# Substitutions in a minibinder against a PhoU domain-containing protein

The target was a PhoU domain-containing protein from Frankiaceae.

Target sequence: MGDTSRLDAIAARLLTAERANRGVRHLANAAVEIGETVDTAGAVVILSEYRQAYREVHDVLTNGDPVDIVYLASRLDPS

Starting binder: MSKKKILRTFEKIMLKTIVVFNAGQMSPEEKKKLAEAIDDEDKADELIELVKKYPSNSAAFKRMKEFIN

Co-folded model of the target and the binder:
């Protein structure tokens, strides 16, 4: 029926990736303000992981069973 | 709770991150237009489709830049 262990992992990957991307985005914005560039090697990995985690969530929310959709949505939306 | 609202939240984060990482390749005017496009619901949909279509960040960014020009 529902696979909460897998869905928990999917949600955790996106939330962790979002936090990492938020941090790198803050650093990138600060670097731009002083006319510097961000080292892109680490940033590329972090953004790629975010895109991959997003795709997994998108797949469940688009193609998943109604029970899985409701569960995943609740994990990603605290309200 | 709408799955569209949840996805849009994470989509905007993704678009803004791509823009910031490629800021050095844009004029100030291009940065402004792309930021405005991300806040426009219809244009954001188009940008997200480009990001989904092109798996590399540089390829996706190139198409996003073409979209606003």

Binding was never measured, and every structure and outcome described here was a computational prediction.

## Helix 1 and the contacts around it

F10Y with I18K gave a far worse predicted binder. Binder F10 had nestled among target L14, L15, E18, Y50 and L76, while binder I18 covered target L47. The variant could not be placed reliably. A charge beside that leucine was a plausible cost, though this step alone could not separate the substitutions.

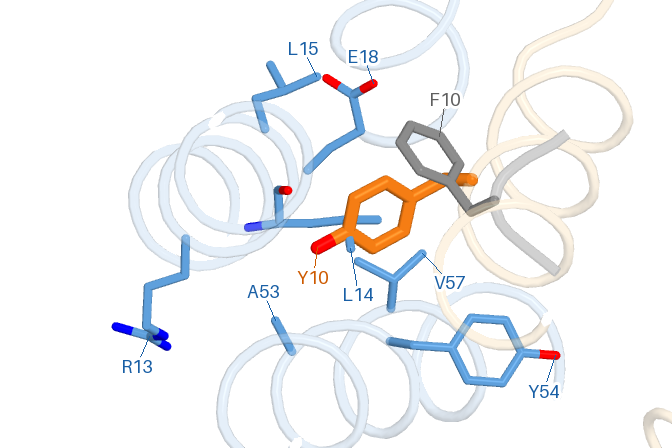
F10Y overlaid on the earlier pose, with the old side chain gray, the new one orange and target residues, including L14, L15 and E18, blue. Here and below, any dashes link polar atoms that lie close in one sampled model; some don't hold up in repeat predictions, and the text doesn't count them.

With L7T and P55E, the complex was expected to form less readily. Binder L7 had rested against target Y54, H58 and L61, and loop residue P55 had made a backbone hydrogen bond to target R51. The new pose was uncertain, but the smaller, polar threonine may have covered leucine's patch poorly.

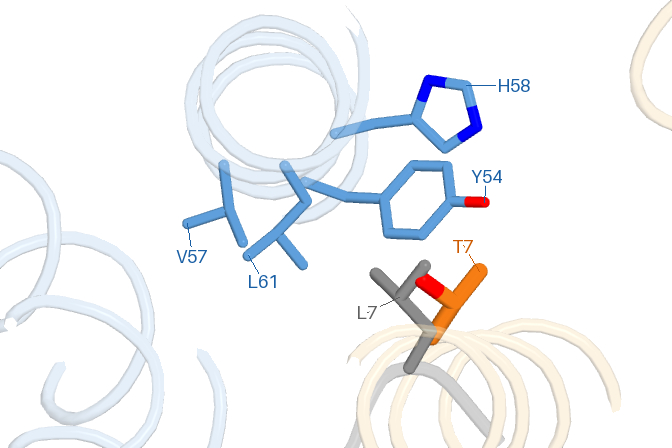
L7T beside target Y54, V57, H58 and L61.

For F10Y with K52H, the predicted binding outlook was positive, and both entered the running best. Binder Y10 kept most of phenylalanine's packing and added a hydrogen bond to the backbone of target L76. On helix 3, binder K52 had only grazed target H58, whereas H52 met target Y54 and made a backbone hydrogen bond to R55. Either could have helped, and tyrosine's acceptance here pointed toward I18K as the earlier problem.

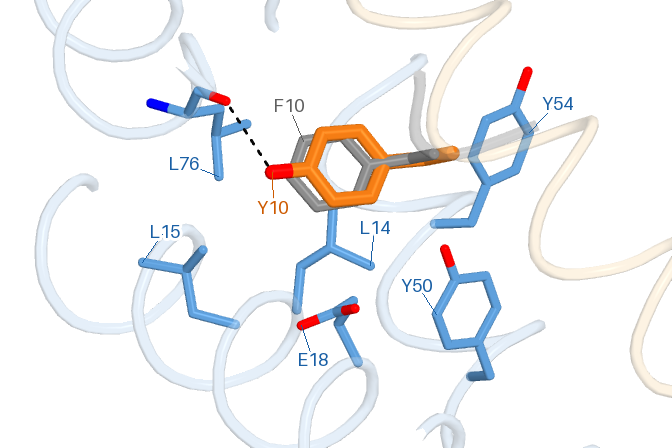
F10Y among target L14, E18, Y50 and L76.

## The surface around target Y50 and R51, and its flanks

Following M14K and N57S, predicted affinity fell sharply relative to the running best. Binder M14 had lain against target Y50 and Y54, while N57, on helix 4, touched target L47 and hydrogen-bonded to R51. No dependable pose emerged. Lysine may have been repelled by the arginine, and serine may have been too short to reach it.

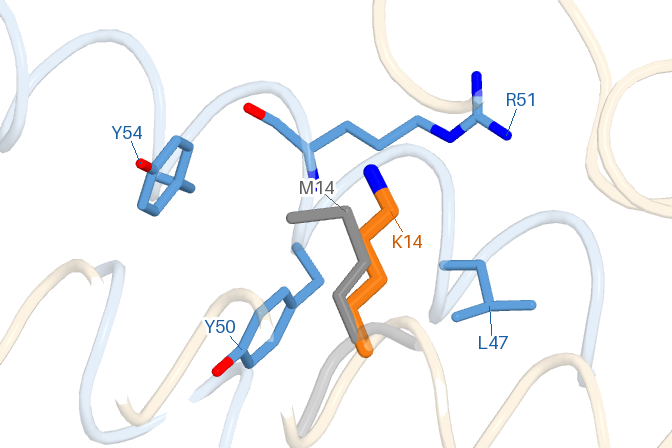
M14K overlaid on the earlier pose, near target Y50, R51 and Y54.

In this binder, I13M with M14R greatly reduced predicted binding and left the pose unresolved. Binder I13 had contacted target E18 and Y50. Its replacement might have mattered, but a positive charge at binder position 14 again looked ill suited to the target's tyrosines and nearby R51.

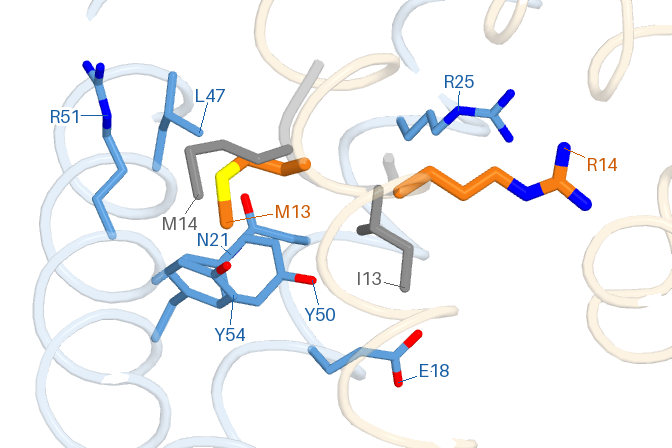
I13M and M14R near target E18, Y50, R51 and Y54.

Introduced into the running best, K3Y and I6P produced a loss in modelled binding. Binder K3 had hydrogen-bonded to the backbone of target L61, but Y3 found no lasting partner. Binder position 6 traded target A73 and D77 for L76. Proline, lacking a backbone amide hydrogen, may also have unsettled helix 1.

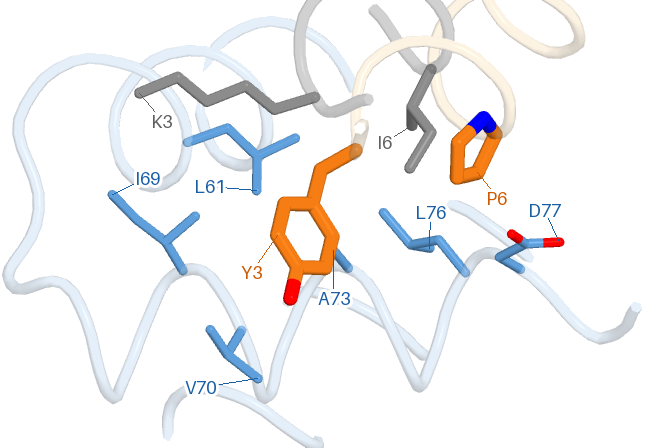
K3Y and I6P near target L61, A73, L76 and D77.

M14V with N57Q made a worse predicted binder, with no trustworthy pose. Both roughly preserved polarity, so shape may have mattered. Valine had less reach toward target Y50 and Y54, and the longer glutamine could have misaligned the hydrogen bond to target R51.

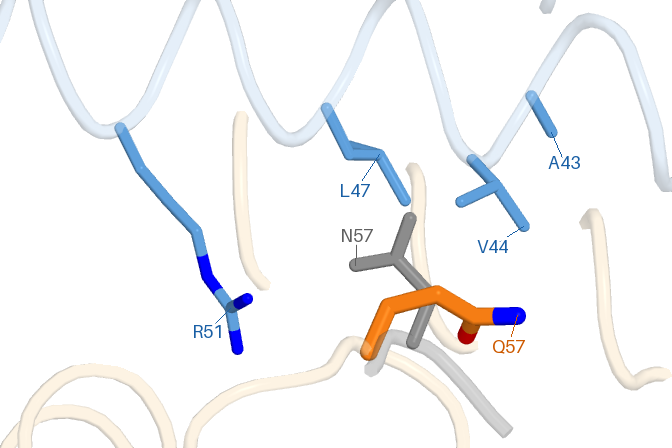
N57Q beside target V44, L47 and R51.

## The helix 1 face and the loop before helix 4

Given Y10V and P55E, the complex was predicted to form far less readily. The new contacts were unclear, but valine could supply neither the ring that had met target L14 and Y50 nor a hydroxyl for the L76 backbone. Replacing binder P55 may also have loosened the loop beside target R51.

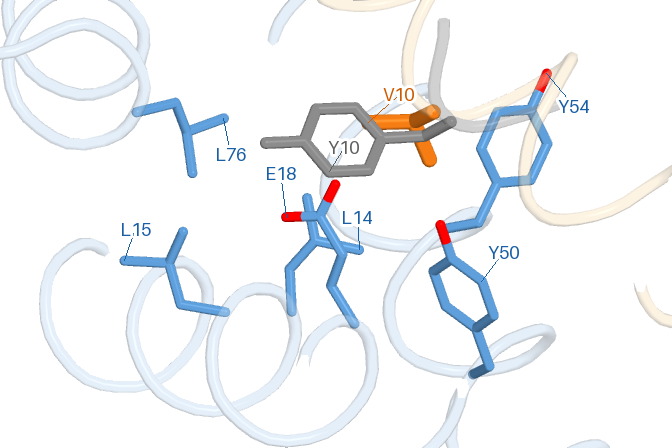
Y10V among target L14, E18, Y50 and L76.

The computed outlook for K16I with P55G was strongly negative. Binder K16 had only brushed target R25, and glycine could in principle have kept proline's backbone bond to target R51. With the variant's placement in doubt, the contacts did not explain so large a loss.

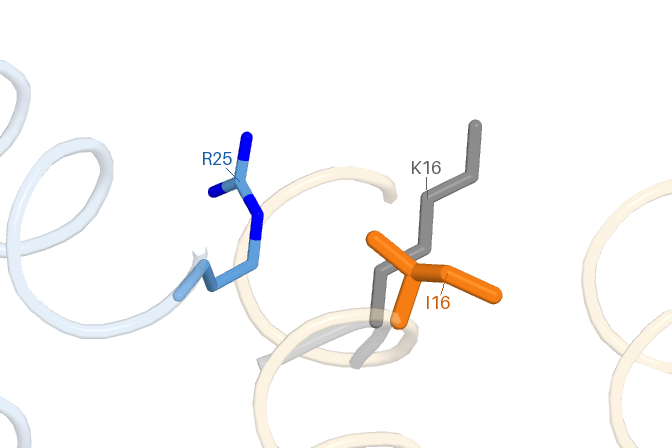
K16I overlaid on the earlier pose, beside target R25.

After F21V and P55W, predicted affinity dropped steeply. Binder F21 had spanned a hydrophobic patch of target V24, A28, V38, A43 and L47. No reliable pose showed whether shrinking it or enlarging the loop residue mattered more, although every replacement of binder P55 so far had accompanied a loss.

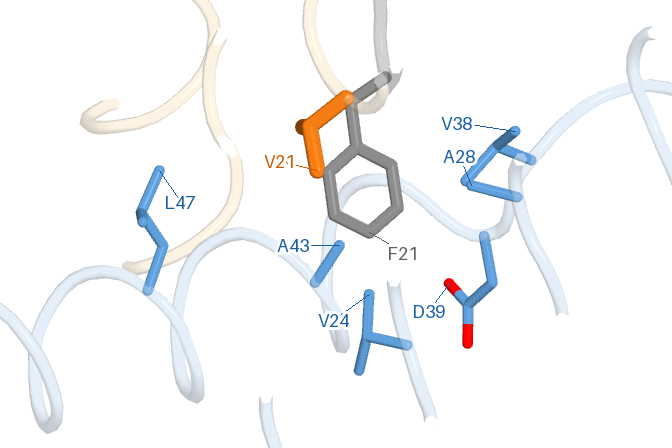
F21V facing target V24, A28, V38, A43 and L47.

Y10L with F21W reduced modelled binding and left the arrangement uncertain. Leucine gave up the hydroxyl that could reach the backbone of target L76, while tryptophan may have crowded the patch around target A28. Hydrophobicity at both positions apparently did not suffice.

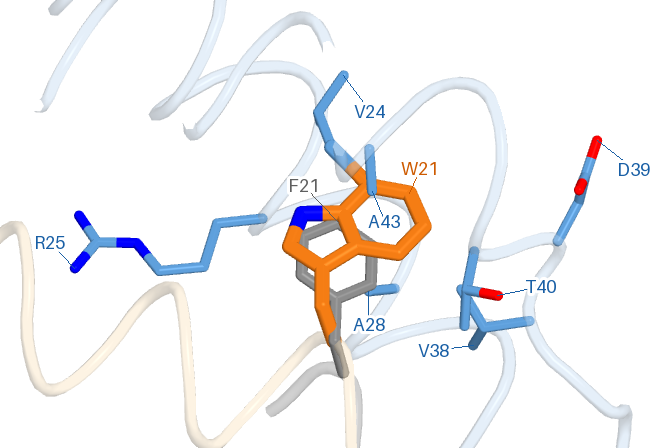
F21W near target V24, A28, V38 and A43.

## Around the target's arginines

Added to the running best, H52M and N57D produced a predicted gain, and both were kept. Binder M52 retained histidine's contacts and also lay against target R55. Binder D57 still touched target L47 and replaced the hydrogen bond to R51 with a salt bridge. A flexible nonpolar chain along one arginine and a negative charge beside another both made chemical sense, but neither was tested alone.

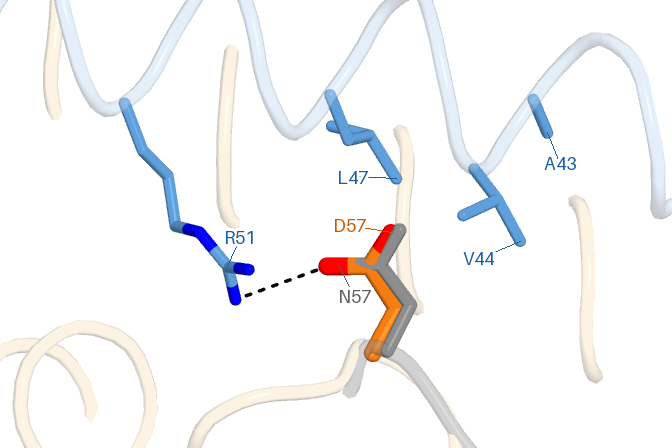
N57D beside target A43, V44, L47 and R51.

V20T with binder Y54H brought essentially no change in predicted binding, and neither was kept. Binder T20, similar in shape to valine, still contacted target R25. Binder H54 gained a backbone hydrogen bond to target R51 as binder V51 lost one, perhaps an even trade.

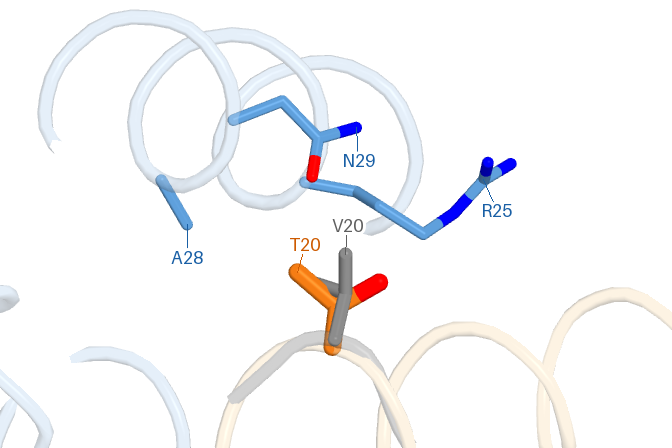
V20T near target R25, A28 and N29.

With I13W and F21I, the complex was expected to form more readily, and this became the running best. Binder W13 kept target E18 and exchanged Y50 for R25, making both packing contact and a backbone hydrogen bond. Binder I21 only skimmed the patch that phenylalanine had covered. Tryptophan's broad ring suits an arginine neighbor and may have outweighed that lighter contact, though the two effects were not separated.

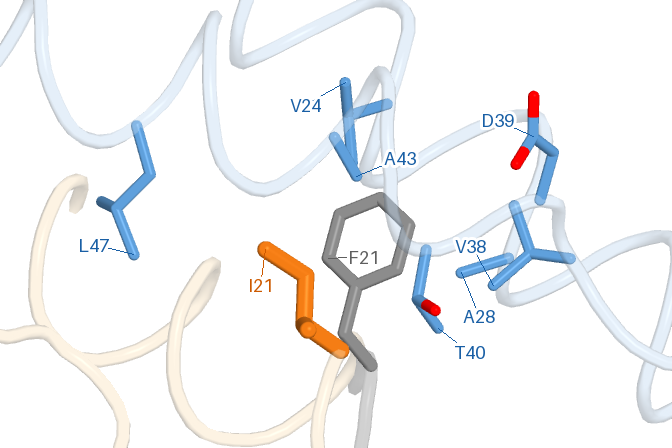
F21I facing target V24, T40, A43 and L47.

## Helix 1 against the target's C-terminal end

For I6R with K16D, the modelled outlook was strongly negative. Binder I6 had fitted against target A73, L76 and D77, whereas R6 made only glancing contacts. Binder D16, like lysine, hardly reached target R25, and binder T17 lost its hydrogen bond to target N21. Neither new charge formed a salt bridge that might have repaid these losses.

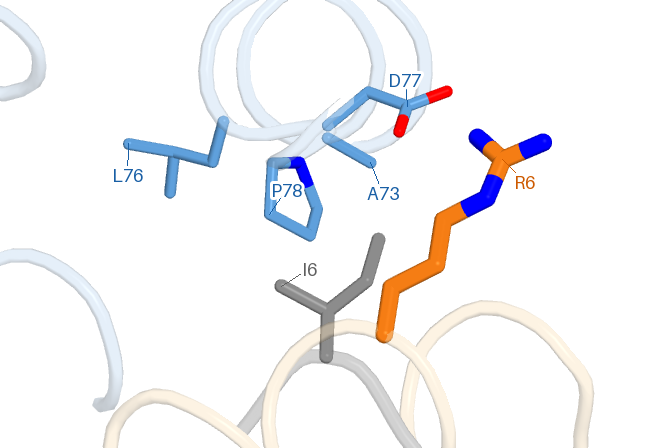
I6R near target A73, L76, D77 and P78.

Following M1W and D57L, computed affinity decreased greatly. Binder W1 lay against target A73 and D77 but lost methionine's backbone bond to D77 and its contact with P78. Binder L57 no longer held target L47. Despite some new contacts, binder I6 lost packing and E11 lost its hydrogen bond to target Y54, suggesting a wider shift of helix 1.

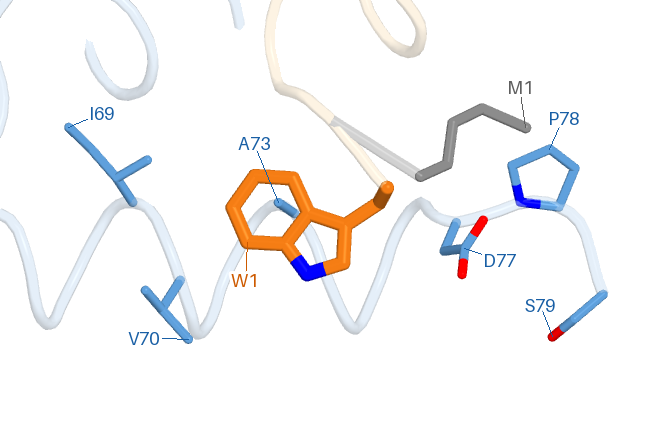
M1W near target A73, D77 and P78.

Y10L with V20T greatly reduced predicted binding. Binder L10 kept target L14 but shifted toward Y54 and V57, losing its packing against Y50 and all contact with L76. Binder T20 lost target A28, and binder W13 no longer packed against target R25. Because V20T had appeared in a neutral step, Y10L was the likelier cause.

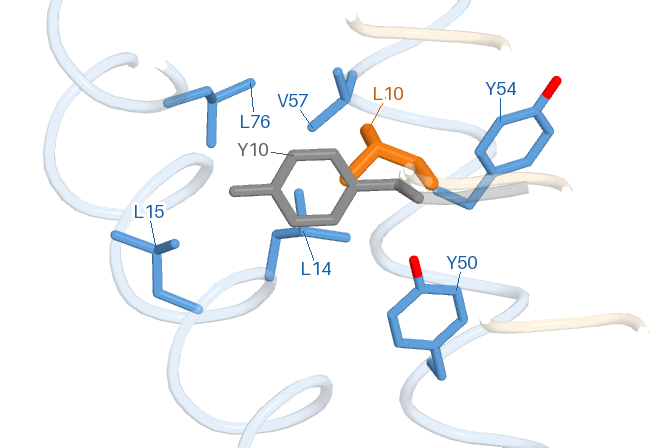
Y10L among target L14, Y50, Y54, V57 and L76.

## The whole interface

The best design carried F10Y, I13W, F21I, K52M (by way of histidine) and N57D. It was predicted to bind far better than the start, with a confidently modelled interface.

Final binder: MSKKKILRTYEKWMLKTIVVINAGQMSPEEKKKLAEAIDDEDKADELIELVMKYPSDSAAFKRMKEFIN

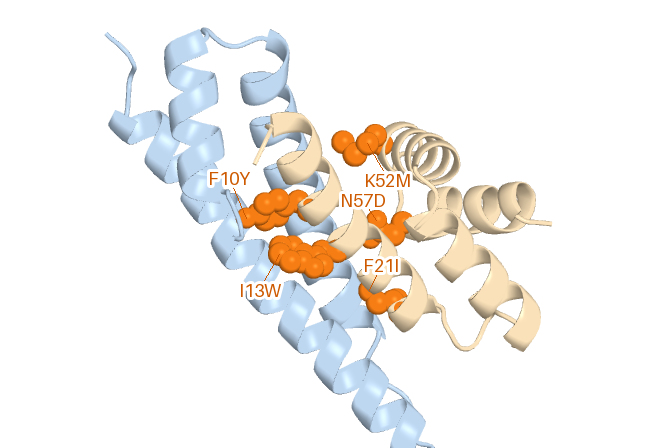
The final complex, with the target pale blue, the binder pale orange and side chains that differ from the start as orange spheres.

The predictions favored an interface carried mainly by binder helix 1, although paired substitutions left each individual preference an inference. They favored tyrosine at position 10, between target L14, Y50 and L76, with nonpolar side chains at 6, 7 and 18 and methionine at 14. Tryptophan at 13, beside target R25, did well together with isoleucine at 21. Binder K3, E11 and T17 supplied hydrogen bonds.

Beyond that helix, the predictions favored methionine at 52 against target Y54 and R55, proline at 55, and aspartate at 57 near target L47 and R51, although its salt bridge did not persist in the final model. They disfavored designs with positive charges at binder positions 6, 14 or 18, proline within helix 1, a nonaromatic residue at 10, or a replacement for P55.